The starting design is a 118-residue nanobody modelled against the molybdopterin synthase sulfur carrier subunit from Alphaproteobacteria. All structures and binding changes here are a computational model's predictions, not observations.

Target: MTNVGHNSGDAAASQRHVVTVSLPTALVRLFPGSPNQVQIEARDVAEVVDGLEERWPGMRDRLTDSRPSIRKHLNIFVGADKAQLDTPVSAGTKVTILTAMSGG

Starting design: QVQLVEYGGGSVQAGGYLRLSCVASGSTFSIDLYGWYRQAPGKERELVASIDSDGDPYYADSVKGRFTISRDNAKNTVYLQMNSLKPEDTAVYYCAAIIDWNSDELYWGQGTQVTVSS

Predicted complex (target, then binder):
């Protein structure tokens, strides 16, 4: 009976992966030197945000609020799926940050 | 088009204070984000503080606790209160604005000089 005995082996399965992060143009213009696409090592979206913050201080505050959660005017996608901060990422997956359309 | 005009720059002794303001004018005034940037001679322009439409601010570590950003939406104005000024705060300060997060347009002011003498 070996159903739920999984243990420290899961640490290897949760390794950080290099992902391509696509930034919206408005965000790029706010942070001089930032590119529209960047490679970040991360396990999940929260670590993607941490990597962006490390390179361009202030990005976390523009991407997340104090709860923390992704700000309402943004959507973050992992591949085709809308993501939350705890959404895991996989090698070769594109993480796309988009501005939501402003309410009229 | 949106125009941004900065006010309040000048010269002050170290330990002093200044208050910058930036007035936005044009045909549409729902501004999603204001930012204050600075550029010292020979250095890259850096973000100093920003404030979004919810009033949620960001501060660079170098100014935290000394600078306060605020906005007055009725006046289309953003402010930067700069206290405990240091010589390393000397720079041209630029106001910037995003009208719509879905736009690729970031508007800039002309800049105002802040000089802090030791």

Residues are numbered sequentially along each chain, not by an antibody scheme, and substitutions are always in the binder.

The nanobody wraps around L30, a helical residue of the target, with L33 from CDR1, Y37 from the framework, and I98, W101 and L106 from CDR3. Y37 also hydrogen-bonds to that leucine's backbone, while framework L47 meets target F31. In CDR2, D52 forms salt bridges with target R62 and R71, and D56 also pairs with R71. Each mutant is built on, and compared with, the best design so far, called the baseline.

## Mutant 1: Y58N/D100Y/N102V

In CDR2, Y58 lies across target P57, G58 and D61, hydrogen-bonding to the P57 backbone. In CDR3, D100 grazes target S102, while N102 hydrogen-bonds to target T99 and rests on M101. Y58N/D100Y/N102V is predicted to render the binder less potent. No reliable pose emerges. Losing the broad ring at 58 may matter, but the three substitutions cannot be separated.

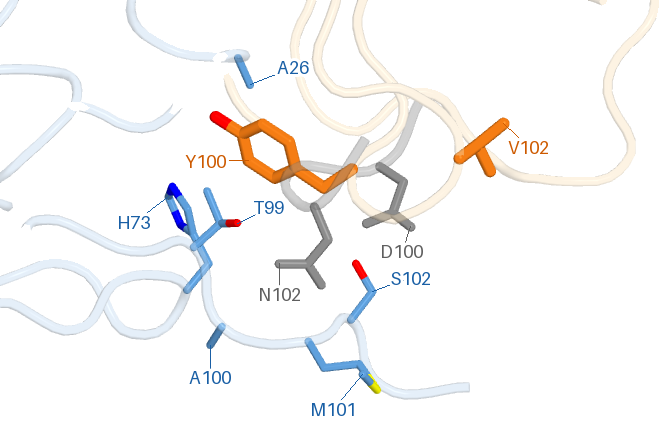
D100Y and N102V, overlaid on the baseline pose near target H73, T99, M101 and S102, with old side chains gray, new ones orange and target residues blue. In every panel, a dashed line is a polar contact in that particular model; the discussion ignores those that don't recur across predictions.

## Mutant 2: I98F/W101F/N102D/L106V

All four sites are in CDR3. I98 touches target L30, W101 covers target A26, L30 and H73, N102 meets target T99 and M101, and L106 leans on target R29 and L30. The model classifies this mutant as affinity-reducing and cannot place it with confidence. Reshaping three hydrophobic side chains at once plausibly spoils their fit around target L30.

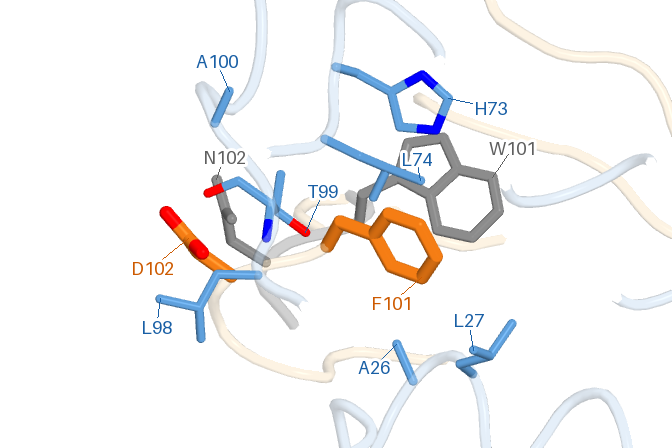
W101F and N102D near target A26, L27, H73, L74 and T99.

## Mutant 3: L33V/D100N/L106I

L33 contacts target L30 and R62, D100 only brushes target S102, and L106 contacts target R29 and L30. Relative to the baseline, L33V/D100N/L106I is predicted to be detrimental to binding. Its pose is uncertain. Valine and isoleucine branch closer to the backbone than leucine, so even these conservative swaps could loosen the packing.

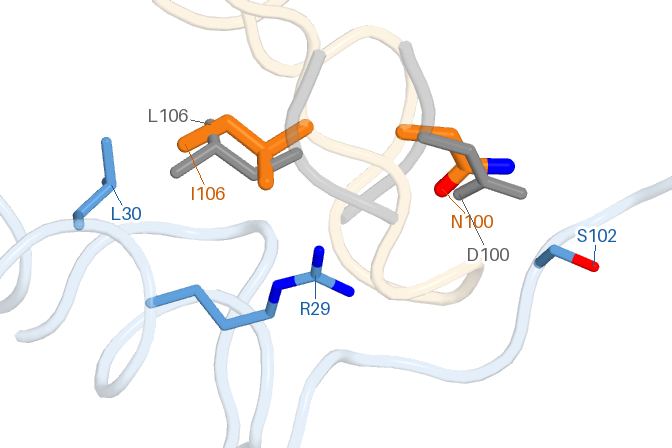
L106I and D100N near target R29, L30 and S102.

## Mutant 4: D104Y

D104, in CDR3, sits against target T25 and makes a backbone hydrogen bond with target R29. The prediction places D104Y below the baseline, with no dependable pose. Since this stretch of backbone runs close to the target helix, there may be too little room for an aromatic ring.

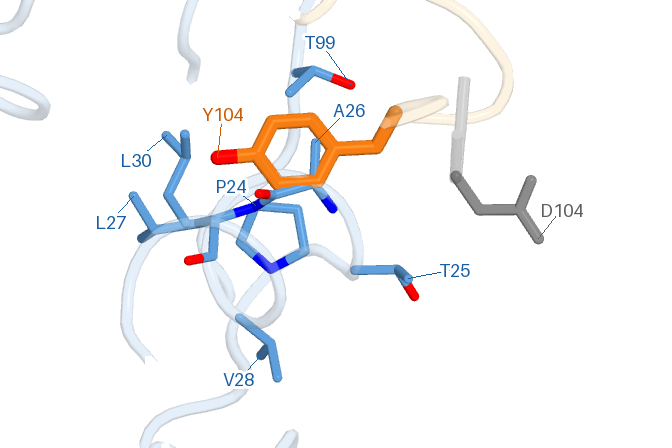
D104Y, overlaid on the baseline pose near target T25, A26, L27 and L30.

## Mutant 5: S50T

S50, in CDR2, makes only glancing contact with target R62. S50T is expected to make the binder less potent, and the model settles on no clear arrangement. The substitution adds just a methyl group, and so marginal a contact does not explain the result.

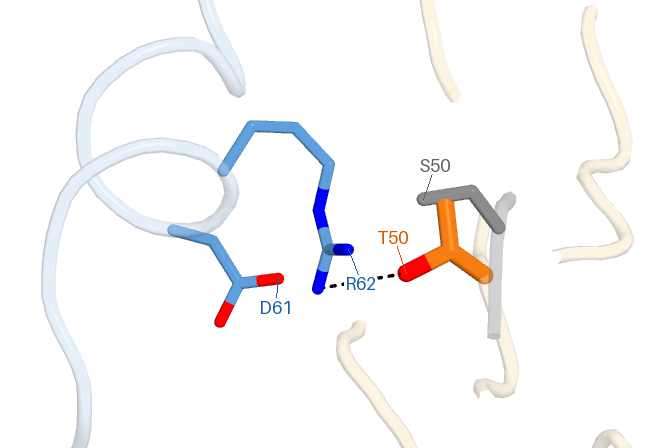
S50T beside target D61 and R62.

## Mutant 6: P57A/D100S/N102E

The binder's P57, in CDR2, skims target D61 and R62, and D100 skims target S102. N102 is more engaged, hydrogen-bonding to target T99 and touching M101. P57A/D100S/N102E is classed as affinity-reducing in the prediction, and its placement is unresolved. A charged glutamate may be a poor neighbour for the target's methionine, though nothing isolates that effect.

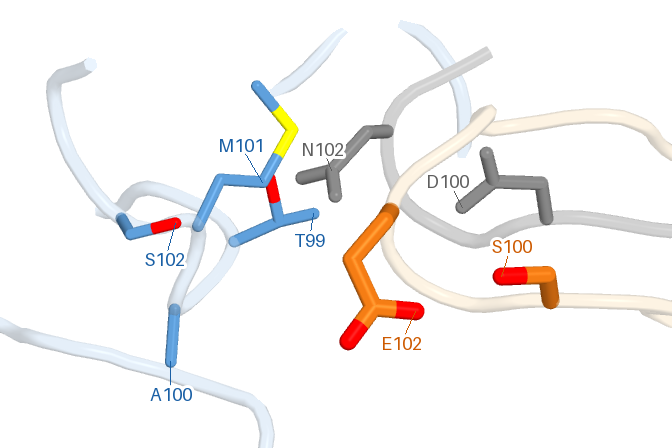
N102E and D100S near target T99, A100, M101 and S102.

## Mutant 7: Y58W/N102Y/D104A

Y58 covers target P57, G58 and D61, N102 meets target T99 and M101, and D104 meets target T25 and R29. Each makes a hydrogen bond. Y58W/N102Y/D104A is predicted to be strongly beneficial for binding and becomes the baseline.

W58 covers the same patch without the bond to target P57, and Y102 keeps target M101 but gives up the bond to T99. A104 preserves the backbone bond to target R29 and now touches A26 as well as T25. Elsewhere, D56 loses a backbone bond to target R62. Better nonpolar fit seems to outweigh the lost bonds, perhaps because exposed polar groups are about as well satisfied by water. The credit belongs to the trio jointly.

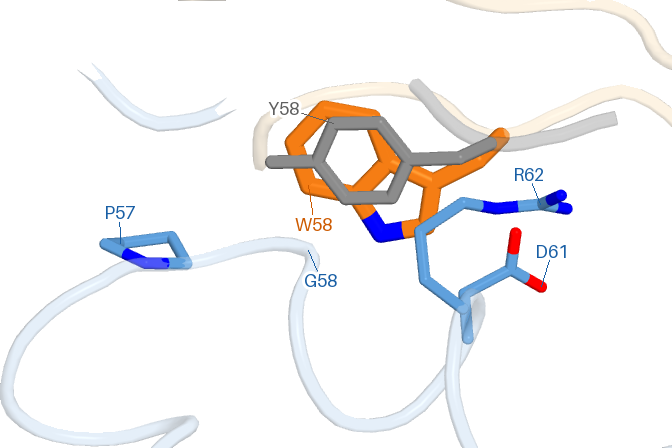
Y58W against target P57, G58, D61 and R62.

## Mutant 8: I98R

I98 rests against target L30, among the binder's other hydrophobic side chains. The model puts I98R far below the baseline and finds no credible pose. Arginine probably brings too much length, along with a charge that is costly to bury beside a leucine.

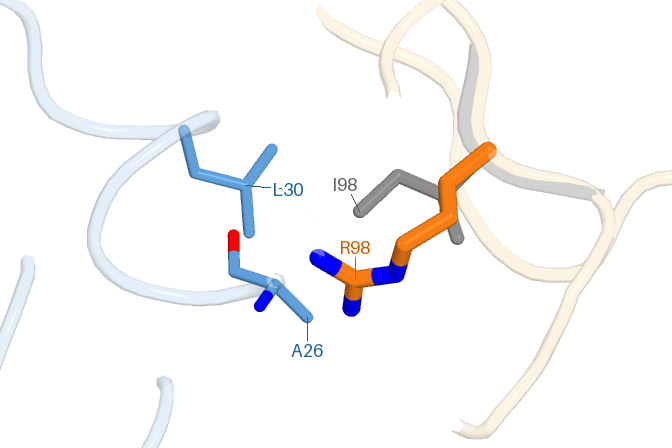
I98R, overlaid on the baseline pose near target A26 and L30.

## Mutant 9: L33V

L33 spans target L30 and R62. L33V alone is predicted to leave the binder less potent. V33 still reaches target L30 but falls short of R62, against which the binder's D52 now packs. In this background, the shorter side chain apparently gives up more than that adjustment recovers.

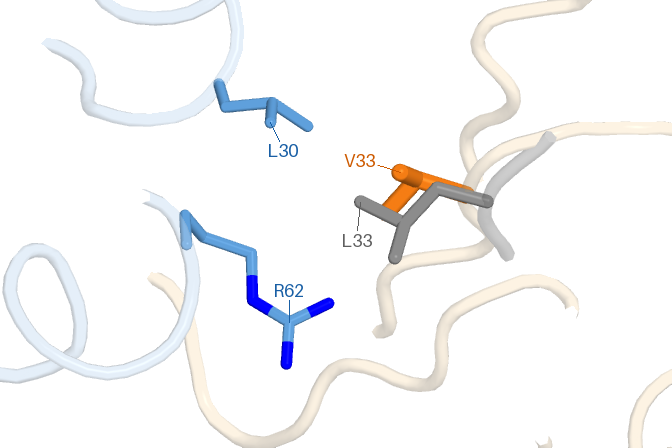
L33V beside target L30 and R62.

## Mutant 10: D56Q/W58H/Y102M/A104Q

D56 pairs with target R71 but also lies near the like-charged target D61. W58 covers target P57, G58 and D61, Y102 rests on target M101, and A104 sits against target T25, A26 and R29. The computed classification for this mutant is affinity-reducing.

The nanobody adopts a different pose: Q56 meets target L98, M102 meets target R62, Q104 meets target H73, and H58 has no stable partner. Together, the substitutions seem to remove too much of what held the original orientation.

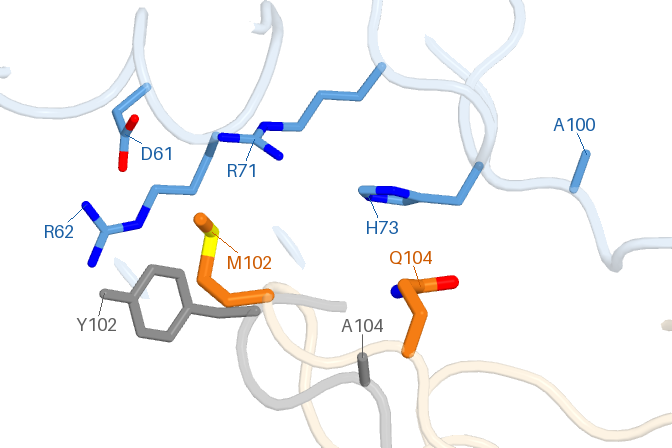
Y102M and A104Q near target D61, R62, R71 and H73, with the old binder overlaid on the new pose.

## Mutant 11: L33R/S103D/L106Q

L33 contacts target L30 and R62. In CDR3, S103 brushes target R29, and L106 lies against that same arginine. L33R/S103D/L106Q is expected to be highly detrimental to binding, and no trustworthy pose is found. Two leucines become polar, and an arginine at 33 could be repelled by target R62. Any attraction between D103 and target R29 is apparently insufficient.

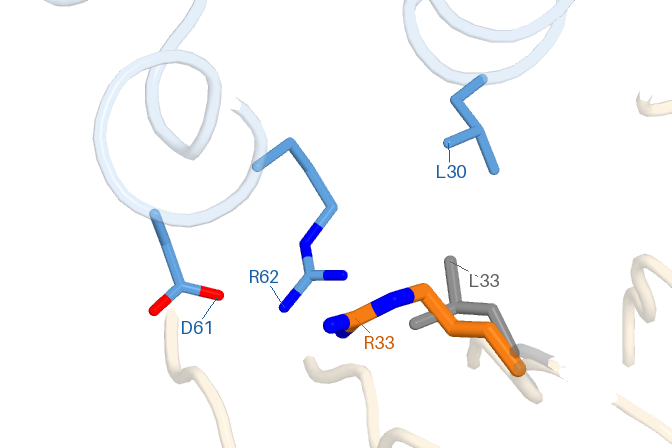
L33R, overlaid on the baseline pose near target L30, D61 and R62.

## Mutant 12: I98L

I98 contacts target L30, and leucine has the same size with its branch one carbon farther out. The prediction places I98L far above the baseline, and it is carried forward.

L98 reaches target A26 as well as L30. Nearby, W101 gains contact with target R62 and L106 regains target L30, although D56 loses its salt bridge to target R71. This lone substitution suggests that shape matters greatly here: moving a branch appears to let the surrounding CDR3 side chains settle more closely onto the target.

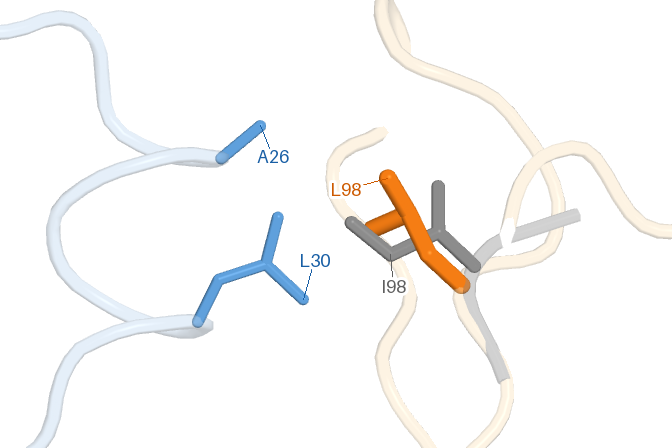
I98L against target A26 and L30.

## Mutant 13: A104W

A104 nestles against target T25 and A26, with its backbone bonded to target R29. A104W is predicted to render the binder much less potent, and the model cannot position it reliably. As with tyrosine earlier, the likely problem is a large ring where the loop needs to approach the helix closely.

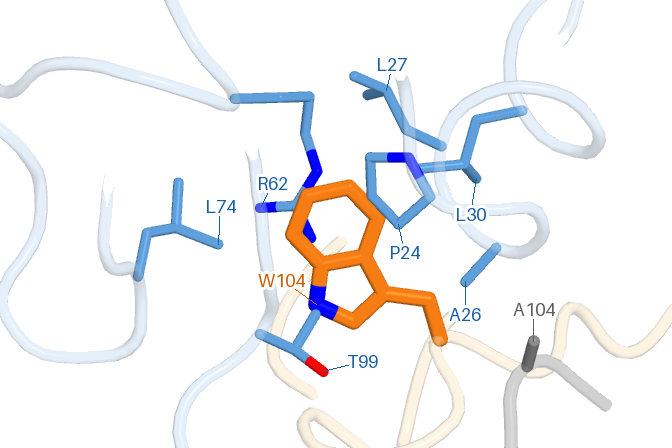
A104W near target P24, A26, L27 and L30.

## Mutant 14: D52W/Y102D/A104N

D52 makes salt bridges with target R62 and R71, Y102 lies on target M101, and A104 fits against target T25, A26 and R29. The model classifies D52W/Y102D/A104N as strongly affinity-reducing, with no convincing pose. Removing the arginines' acidic partner, putting charge beside methionine and enlarging position 104 could each contribute.

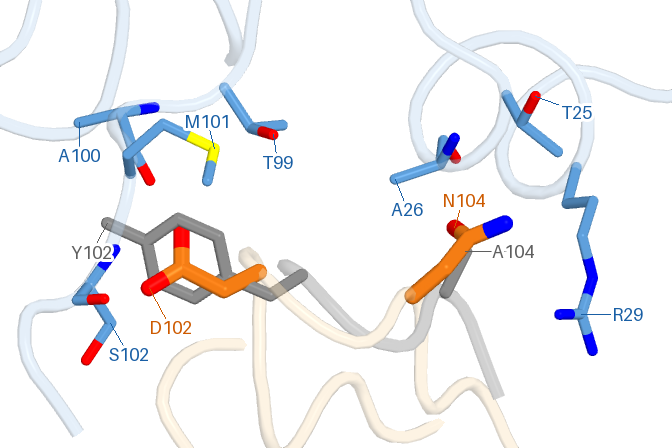
Y102D and A104N near target T25, A26, R29, T99 and M101.

## Mutant 15: L33R/D52T/L98G/Y102D

L33 touches target L30 and R62, D52 pairs with target R62 and R71, L98 contacts target A26 and L30, and Y102 meets target M101. This combination is predicted to be severely detrimental relative to the baseline. Its binding mode is undetermined. It probably undermines both the hydrophobic centre and the charge pairing, since glycine leaves a gap and CDR1 gains a positive charge just as CDR2 loses a negative one.

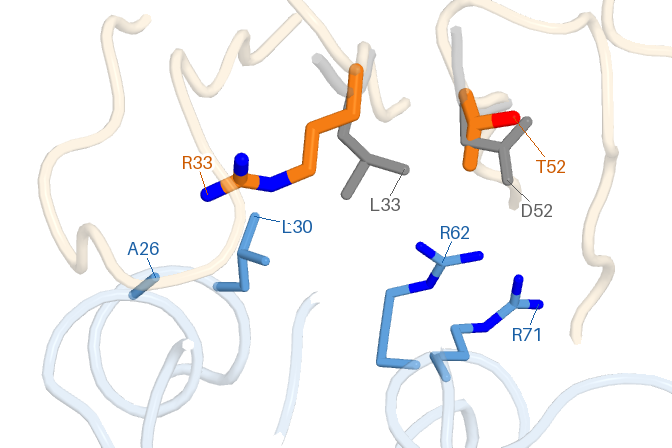
L33R and D52T, overlaid on the baseline pose near target A26, L30, R62 and R71.

## Mutant 16: W58R

W58 lies over target P57, G58 and D61. The computation puts W58R far below the baseline and yields no firm pose. Although arginine could in principle pair with target D61, the proline and glycine there seem better served by a broad, flat ring.

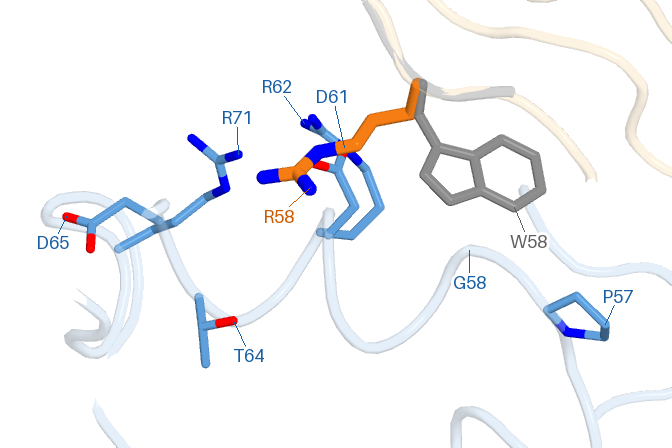
W58R, overlaid on the baseline pose near target P57, G58, D61 and R62.

## Mutant 17: I31P/L33V/Y34F/P57A

Of these four binder residues, only L33 steadily touches the target, at L30 and R62. I31 and Y34 are its CDR1 neighbours, and P57 is in CDR2. I31P/L33V/Y34F/P57A is predicted to make the binder more potent and becomes the baseline.

V33 keeps only target L30, and the other three new residues have no lasting contact. The gains appear elsewhere: D56 recovers its salt bridge with target R71, and W101 adds contact with target L27 and a hydrogen bond to H73, while L106 slips off target L30. Altered loop shape may be responsible, but the contacts do not reveal which substitution helps. L33V was unfavourable alone in an earlier baseline, so it may depend on context or simply be carried by the others.

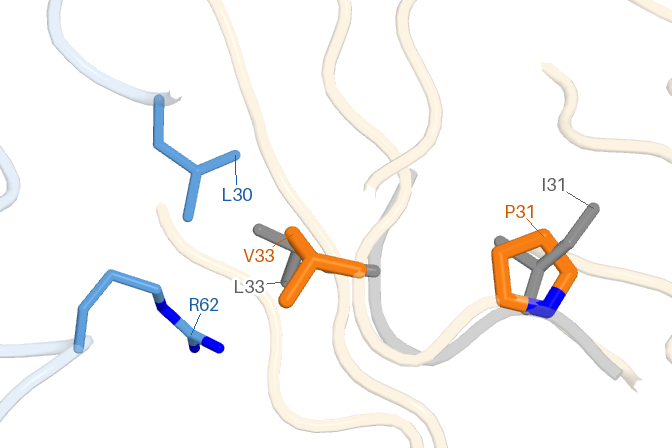
L33V and I31P, shown with target L30 and R62.

## Mutant 18: D56L/L98A/Y102Q/S103G

D56 pairs with target R71, L98 contacts target A26 and L30, Y102 rests on target M101, and S103 grazes target R29. The predicted classification is strongly affinity-reducing, and no well-defined pose remains. Truncating L98 is a plausible cause, given that position's sensitivity, but the removal of an acid and a ring and the added loop flexibility may share the blame.

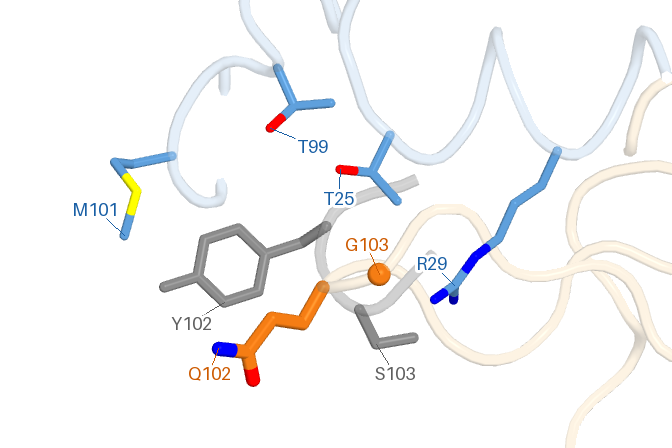
Y102Q and S103G, overlaid on the baseline pose near target T25, R29, T99 and M101.

## What the target wants

The best design overall is mutant 17, which carries I31P/L33V/Y34F/P57A/Y58W/I98L/N102Y/D104A relative to the start. It is predicted to bind far better than the starting design, and its interface is modelled with confidence.

Final design: QVQLVEYGGGSVQAGGYLRLSCVASGSTFSPDVFGWYRQAPGKERELVASIDSDGDAWYADSVKGRFTISRDNAKNTVYLQMNSLKPEDTAVYYCAALIDWYSAELYWGQGTQVTVSS

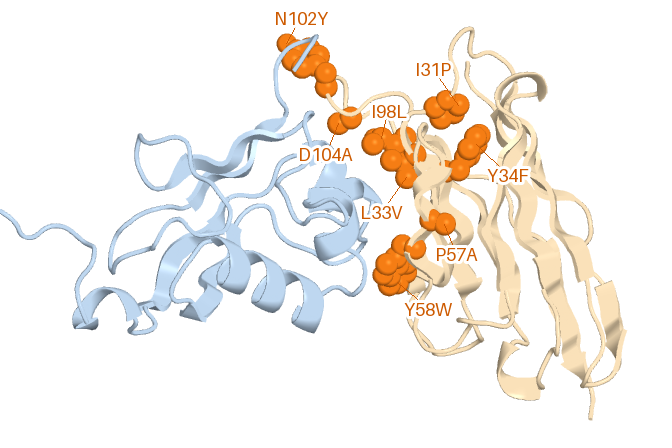
The whole final complex, with the target pale blue, the binder pale orange and side chains that differ from the start shown as orange spheres.

The predictions favor a closely fitted hydrophobic surface around target L30, supplied by the binder's V33, Y37, L98 and W101. Leucine at 98 is the clearest single preference. W101 makes the broadest contact, spanning target A26, L27, L30, R62, H73, L74 and T99, though it is never varied alone. At the edges, binder L47 meets target F31, Y37 and W108 meet target P32, and L106 meets target R29.

Around that centre, the predictions favor a large aromatic at binder position 58 over target P57 and G58, and a small residue at 104 whose backbone can bond to target R29. Tyrosine at 102 against target M101 and aspartates at 52 and 56 facing the target's arginines also belong to the best design, although these positions are only changed in combination.

The substitutions to avoid, by these predictions, are arginine at 58 or 98 and bulky rings at 104. With less certainty, the same goes for arginine at 33, an acid at 102, a very small residue at 98 and loss of the aspartate at 52.